# Designing an antibody Fv against acyl carrier protein

The target is a bacterial acyl carrier protein.

Target sequence: MTNSQDIAQRVRQVLAQQARLSHDALTLDDTADLYQAGMTSHASVNVMLALEAEFDVEFPDHMLTRAVFASISAITAAVARLTDA

Starting Fv, numbered sequentially along each chain: VH: QVQLQQSGPRLVRPSQTLSLTCAISGDSVSGTGAGWSWIRQSPSRGLEWLGRTFYLFGVSNDYAVSVKSRITVNPDTSRNQFTLQLNSVTPEDTALYYCARRDSGISRRGGLVLSYWGQGTLVTVSS VL: QSALTQPASVSGSPGQSITISCTGTSSDIGNSKGINWYQQHPDKAPKVLLYEVSKRPSGVSSRFSGSKSGNTASLTISGLQAEDQADYHCSSGDPYENLVFGGGTKLTVL

Computed backbone of the complex, before any changes:
Amino acid sequence: MTNSQDIAQRVRQVLAQQARLSHDALTLDDTADLYQAGMTSHASVNVMLALEAEFDVEFPDHMLTRAVFASISAITAAVARLTDA
Amino acid sequence: QVQLQQSGPRLVRPSQTLSLTCAISGDSVSGTGAGWSWIRQSPSRGLEWLGRTFYLFGVSNDYAVSVKSRITVNPDTSRNQFTLQLNSVTPEDTALYYCARRDSGISRRGGLVLSYWGQGTLVTVSS
Amino acid sequence: QSALTQPASVSGSPGQSITISCTGTSSDIGNSKGINWYQQHPDKAPKVLLYEVSKRPSGVSSRFSGSKSGNTASLTISGLQAEDQADYHCSSGDPYENLVFGGGTKLTVL
Repeated sequence: MTNSQDIAQRVRQVLAQQARLSHDALTLDDTADLYQAGMTSHASVNVMLALEAEFDVEFPDHMLTRAVFASISAITAAVARLTDA
Repeated sequence: QVQLQQSGPRLVRPSQTLSLTCAISGDSVSGTGAGWSWIRQSPSRGLEWLGRTFYLFGVSNDYAVSVKSRITVNPDTSRNQFTLQLNSVTPEDTALYYCARRDSGISRRGGLVLSYWGQGTLVTVSS
Repeated sequence: QSALTQPASVSGSPGQSITISCTGTSSDIGNSKGINWYQQHPDKAPKVLLYEVSKRPSGVSSRFSGSKSGNTASLTISGLQAEDQADYHCSSGDPYENLVFGGGTKLTVL
């Protein structure tokens, strides 16, 4: 499993527990819009906190946007950037 | 430079609603990562955090358990301010009320650090 | 009744070191990273003195230091000065949870 695939797998697990999606996060397309799939703004805060704990990172304020949290692929890219430094 | 200016009545009768306003300059109430709190201080209870509003993916609120049935904290983006409403007050709600902003330059991992405070408003609840 | 226990008052002479304690539960203190200290002069709002147990914001003198042992956090002021006479408050809380304060400590510089 590549580092990016490992990150995406762990992101899916966080989403499954925190995002309150209408669809199974483990099978959702990486590019699917999470807000259209049922993730609310309140759920996004819980997802952010769980990702910070899972990856031992802190998102800078400029990354705390709906665009960055809109898909598994966008979240994975942001986490990869924070963990690969 | 962030500045917080409080306003509101200084005397409120029991059973009425206490309403205070905190006007913000040098920042936006809707700024991502900011958090806007109300705190009160009395000789018998010291400092007591009451609640907050914040913008993170949308508007959210958290309230202290002791007051959550009576409190509302609302942002107002058009006036760049946030408000406190505390319903059904009693003389035990008499206190010096402060608004405060979270320090966004300090890590969230260190908890809620309040670096910017208003001047304080002494509110008396009395017949 | 405060969730965190502080002595009501402490005194010291100029040049001395003093320590103010803040005691709570394991969840509030022992296992918490979010332990902060505020200094409050008369008729003024509190000012952040320390955060994350021992970190100092820019502009806070290195005379102020913090530590934690077990369920007790401590603020130490070295080289006590007259302007240190103030109230001192400890606090604990997670970023998106309730914030709790100690009862406050009045420091008198004799």

All structures and binding outcomes here are computed predictions, not measurements.

## The CDR-H2 loop

Does swapping F to Y at heavy-chain position 57 give a stronger predicted binder than the starting design, our first parent?

Prediction: No, far weaker. Heavy-chain F57 nestles among target S41, S44, V45, M48, L64, T65 and F69. Tyrosine's added hydroxyl may suit this partly hydrophobic site poorly, but the design cannot be placed reliably enough to tell.

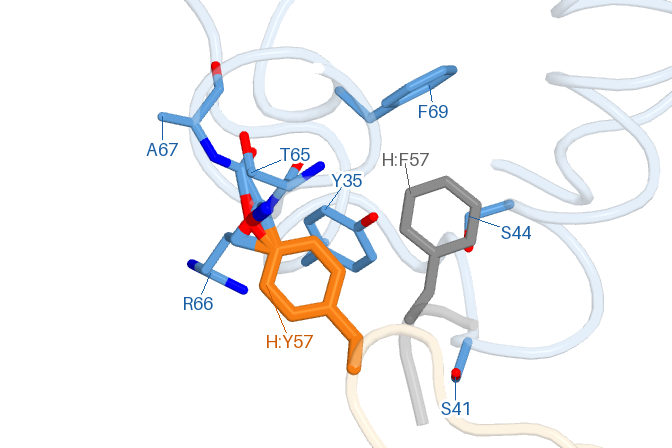
F to Y at heavy-chain position 57, with the old side chain gray, the new one orange and target residues, including S41, S44 and F69, blue. Throughout, dashed lines are the polar contacts of just the one model drawn; the text counts only contacts that most of the models share.

Would F to V at heavy-chain position 57 be worth keeping?

Prediction: No, binding declines. The modelled arrangement is again uncertain, though valine may be too small to replace the ring's broad packing. The parent keeps phenylalanine.

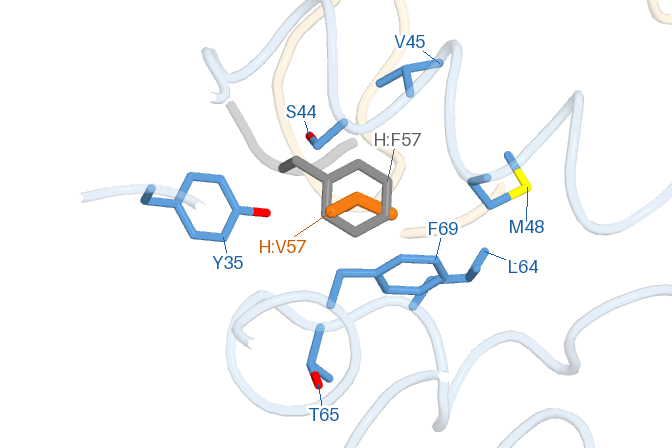
F to V at heavy-chain position 57, with target V45, M48, L64 and F69.

With S to H at heavy-chain position 60, how would the binder fare?

Prediction: Likely better, and this design becomes the parent. Serine only grazes target H42, whereas histidine hydrogen-bonds to it and packs against target S41, H42 and V45. Its longer, polar side chain apparently bridges a gap. The heavy-chain F57 backbone also gains a hydrogen bond to target R66.

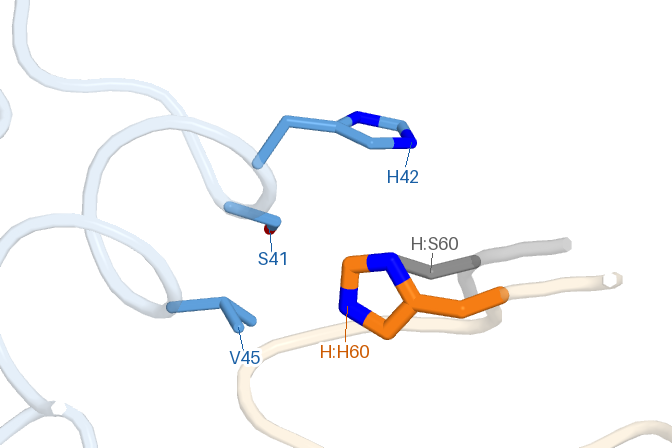
S to H at heavy-chain position 60, with target S41, H42 and V45.

Is a design with L to F at heavy-chain position 56 expected to bind more tightly than the parent?

Prediction: No, much more weakly. The ring retains leucine's contacts with target V45, M48 and L64 and adds S44. However, heavy-chain F57 loses its packing against target V45 and M48 and its bond to R66, suggesting that the neighboring rings compete for space.

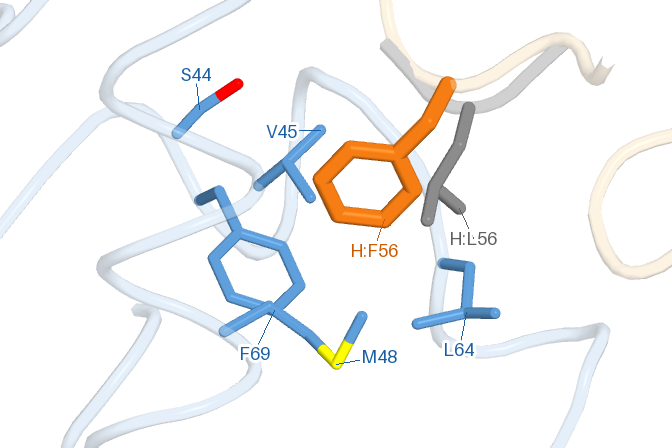
L to F at heavy-chain position 56, with target S44, V45, M48 and L64.

Is H to Q at heavy-chain position 60 worth adopting?

Prediction: Not especially; binding barely changes, and histidine stays. Glutamine still hydrogen-bonds to target H42 and rests against V45, and it bonds to the target S41 backbone. Either polar side chain seems able to do this job.

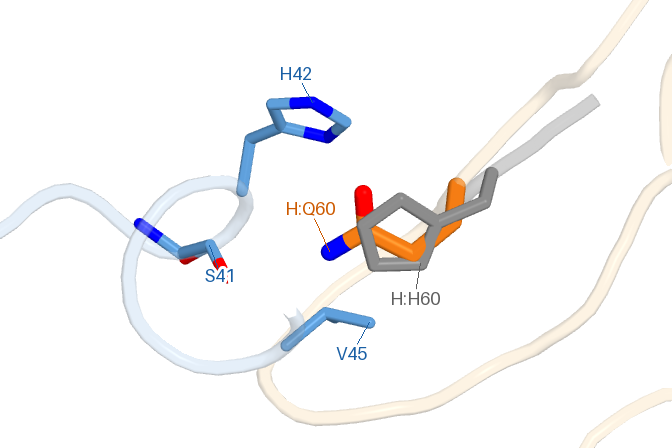
H to Q at heavy-chain position 60, with target S41, H42 and V45.

## Across the heavy-chain loops

How would the binder fare with two heavy-chain swaps, H to M at position 60 and S to Y at position 107?

Prediction: Likely worse than the parent. Methionine touches target S41 and H42 without histidine's hydrogen bond. Tyrosine trades serine's bond to target E58 for packing against M48 and L64, while heavy-chain R108 and R109 lose salt bridges to target D61 and D56, respectively. Lost polar contacts may outweigh the new contacts, but neither swap can be blamed alone.

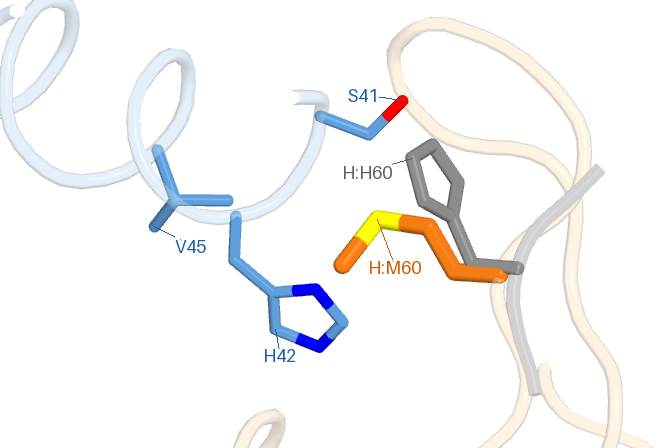
H to M at heavy-chain position 60, with target S41, H42 and V45 and the old binder overlaid on the new pose.

Does R to M at heavy-chain position 108 strengthen predicted binding?

Prediction: No, it weakens it greatly. In the parent, this arginine forms salt bridges with target E52, E58 and D61 and hydrogen-bonds to the target F59 backbone. Methionine merely brushes target L49. An uncharged side chain presumably leaves this acidic patch without its main partner.

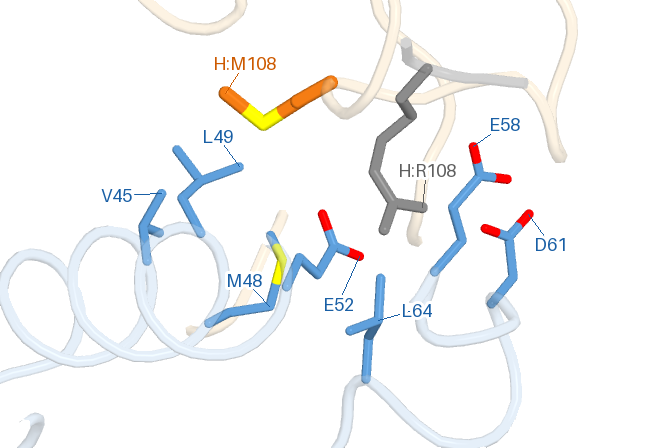
R to M at heavy-chain position 108, with target L49, E52, E58 and D61.

Would G to L at heavy-chain position 33, together with H to S at heavy-chain position 60, be worth keeping?

Prediction: No, binding falls. Leucine reaches target L64 where glycine has no stable contact, but serine gives up the bond to target H42, and heavy-chain F57 loses contact with target V45 and M48. Serine already ranks below histidine here, so that reversal probably contributes; leucine's own effect is unknown.

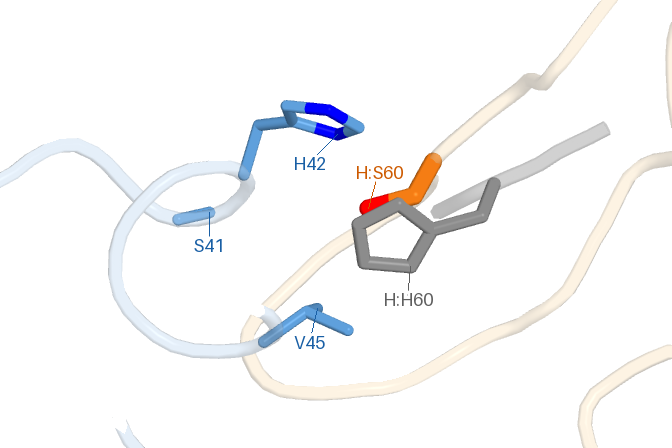
H to S at heavy-chain position 60, with target S41, H42 and V45.

Were the binder to carry V to W at heavy-chain position 59, how would it compare?

Prediction: Likely better, making this the new parent. Valine has no lasting target contact, and tryptophan only skims target H42. Heavy-chain R109 gains packing against target V57, while the heavy-chain F57 backbone loses its bond to target S41. These small shifts do not explain the gain.

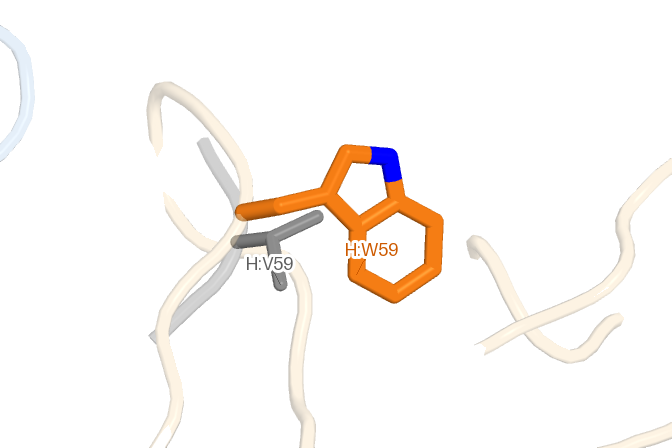
V to W at heavy-chain position 59, with no target residue near enough to draw.

Is the design with G to T at heavy-chain position 31 a stronger predicted binder?

Prediction: No, about equivalent, so glycine stays. Neither residue holds a contact with the target, which fits a neutral swap at this CDR-H1 position.

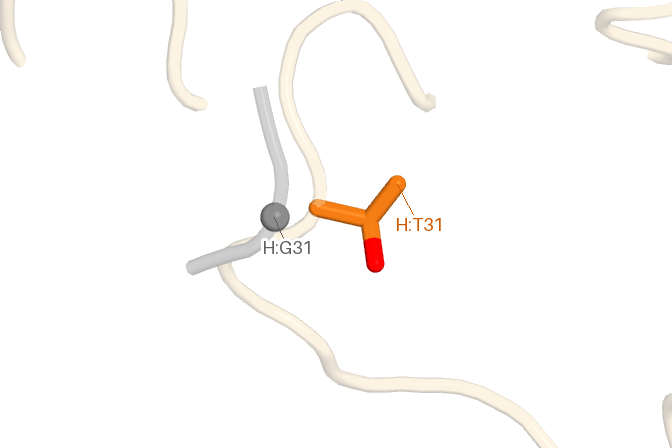
G to T at heavy-chain position 31, with no target residue close enough to show.

Should the heavy chain adopt both L to Q at position 112 and S to G at position 115?

Prediction: Yes, binding improves, and both swaps join the parent. Neither CDR-H3 position engages the target before or after. Heavy-chain L56 even loses contact with target M48, and heavy-chain R108 its salt bridge to target D61, so the contacts offer no explanation. A change in loop shape or flexibility is possible, and the credit belongs to the pair.

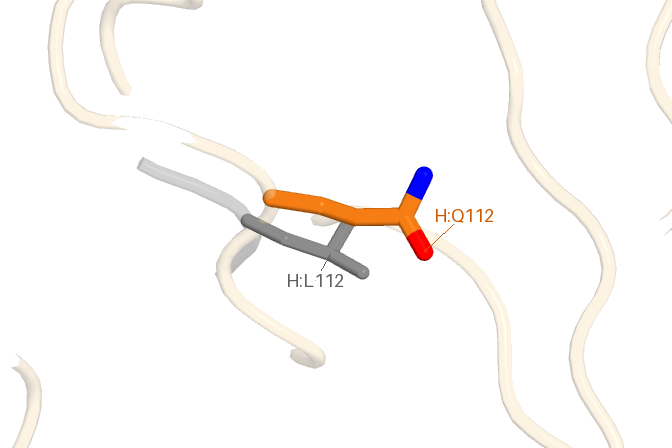
L to Q at heavy-chain position 112, with no target residue near enough to draw.

## CDR-H3 and CDR-L3

How would a design combining S to F at heavy-chain position 107 and Y to N at light-chain position 96 fare?

Prediction: Likely far worse than the parent. Phenylalanine forfeits serine's hydrogen bond to target E58 and hardly reaches V45 and M48. Asparagine exchanges tyrosine's packing against target V45, M48 and L49 for bonds to H42 and N46, keeping only V45 of the three. Heavy-chain R108 and R109 also lose contacts with acidic target residues. Both polar pairing and hydrophobic cover seem to suffer, in shares that cannot be separated.

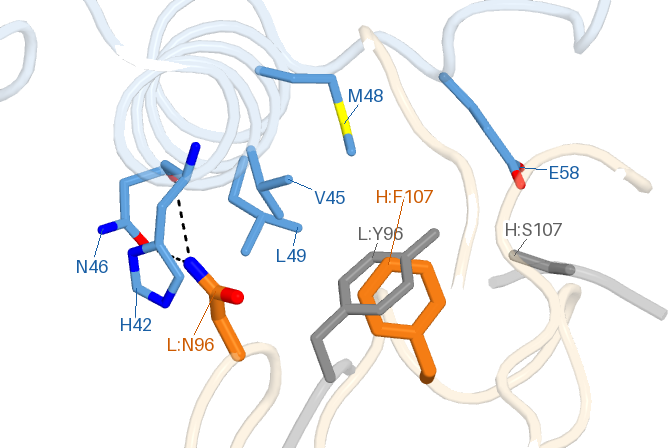
Y to N at light-chain position 96 and S to F at heavy-chain position 107, with target H42, V45, N46, M48, L49 and E58.

Does R to F at heavy-chain position 109 tighten modelled binding?

Prediction: No, it becomes far weaker. Arginine forms a salt bridge with target D56 and lies against V57 and E58. Phenylalanine instead sits against target E52 and E58, where it probably shields charged groups from water without offering a hydrogen bond in return.

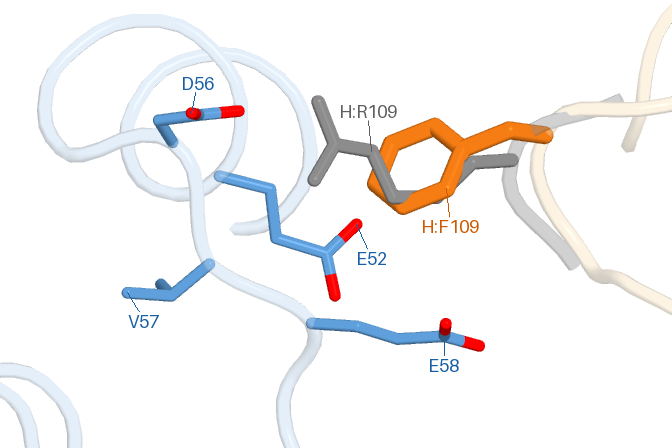
R to F at heavy-chain position 109, with target E52, D56, V57 and E58.

## The hydrophobic patch and its polar borders

Would L to W at heavy-chain position 56 be a swap to keep?

Prediction: No, binding drops sharply. Leucine touches target V45 and L64; tryptophan adds S44, M48 and F69, plus hydrogen bonds to S44 and the S41 backbone. Meanwhile, heavy-chain F57 loses its packing against target S41, S44 and V45. As with phenylalanine here, the larger residue appears to gain contacts at its neighbor's expense.

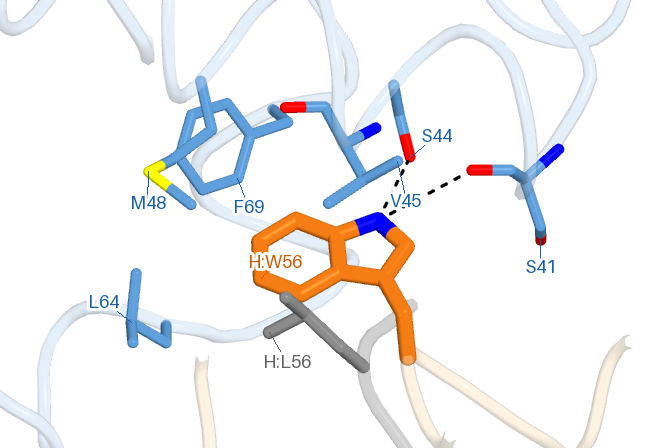
L to W at heavy-chain position 56, with target S41, S44, V45, M48, L64 and F69.

With R to H at heavy-chain position 109, where would the binder stand?

Prediction: Likely on par with the parent, which keeps arginine. Histidine loses the salt bridge to target D56 and, like phenylalanine, lies against target E52 and E58, but it also hydrogen-bonds to E52. Both designs restore the bridge between heavy-chain R108 and target D61, so histidine's polarity is the likelier reason they differ.

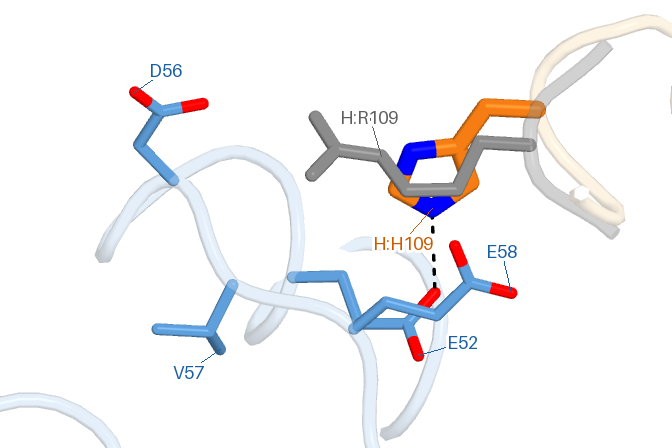
R to H at heavy-chain position 109, with target E52, D56, V57 and E58.

Is T to Y at heavy-chain position 32 expected to give a stronger binder?

Prediction: No, a weaker one. Threonine touches target L64, and tyrosine touches both L64 and T65, while heavy-chain L56 regains target M48. These added contacts leave the decline unexplained.

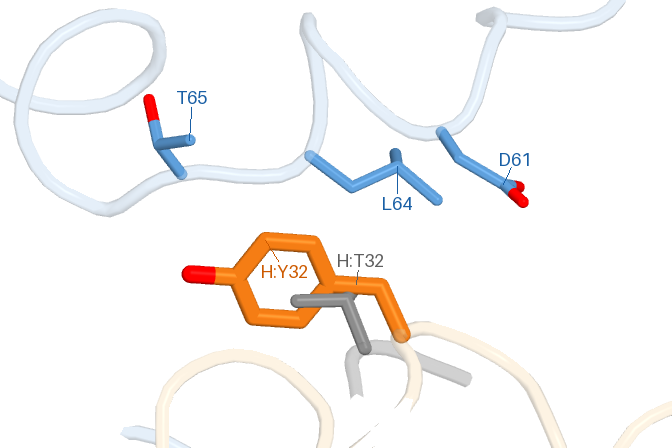
T to Y at heavy-chain position 32, with target D61, L64 and T65.

Is H to F at heavy-chain position 60 worth adopting?

Prediction: No, binding declines. Phenylalanine covers target S41, H42 and V45 as histidine does, but cannot make the hydrogen bond to H42. Since glutamine makes that bond and holds level, while serine lacks it and ranks lower, the bond seems to matter more than the ring.

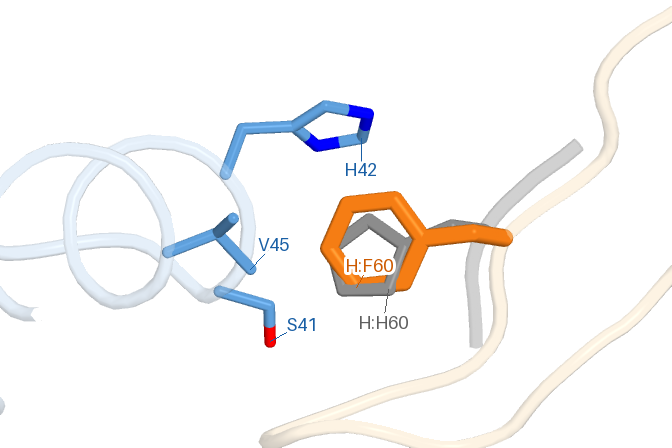
H to F at heavy-chain position 60, with target S41, H42 and V45.

## The whole interface

The best design carries four heavy-chain swaps: V to W at position 59, S to H at position 60, L to Q at position 112 and S to G at position 115. It is predicted to bind far better than the start, with a confidently modelled interface.

Final sequence: VH: QVQLQQSGPRLVRPSQTLSLTCAISGDSVSGTGAGWSWIRQSPSRGLEWLGRTFYLFGWHNDYAVSVKSRITVNPDTSRNQFTLQLNSVTPEDTALYYCARRDSGISRRGGQVLGYWGQGTLVTVSS VL: QSALTQPASVSGSPGQSITISCTGTSSDIGNSKGINWYQQHPDKAPKVLLYEVSKRPSGVSSRFSGSKSGNTASLTISGLQAEDQADYHCSSGDPYENLVFGGGTKLTVL

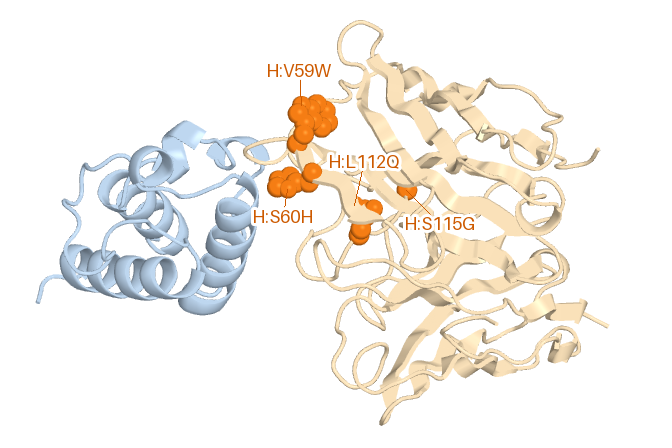
The final complex, with the target pale blue, the binder pale orange and side chains that differ from the start as orange spheres.

On the target's hydrophobic patch around V45, M48 and L64, the predictions favor fit over bulk: phenylalanine at heavy-chain position 57 with leucine beside it at 56. Heavy-chain T32 and light-chain Y96 extend the packing, although the latter is never varied alone.

At the polar borders, they favor histidine or glutamine at heavy-chain position 60 to bond with target H42. The target's acidic stretch from E52 to D61 is best met by arginine at heavy-chain position 108 and arginine or histidine at 109, with heavy-chain S107 bonding to target E58. Heavy-chain W59 and the Q112 and G115 pair are also favored, despite little or no direct contact.

In the heavy chain, the predictions argue against tyrosine or valine at 57, large rings at 56, tyrosine at 32, and nonpolar side chains at 60, 108 or 109.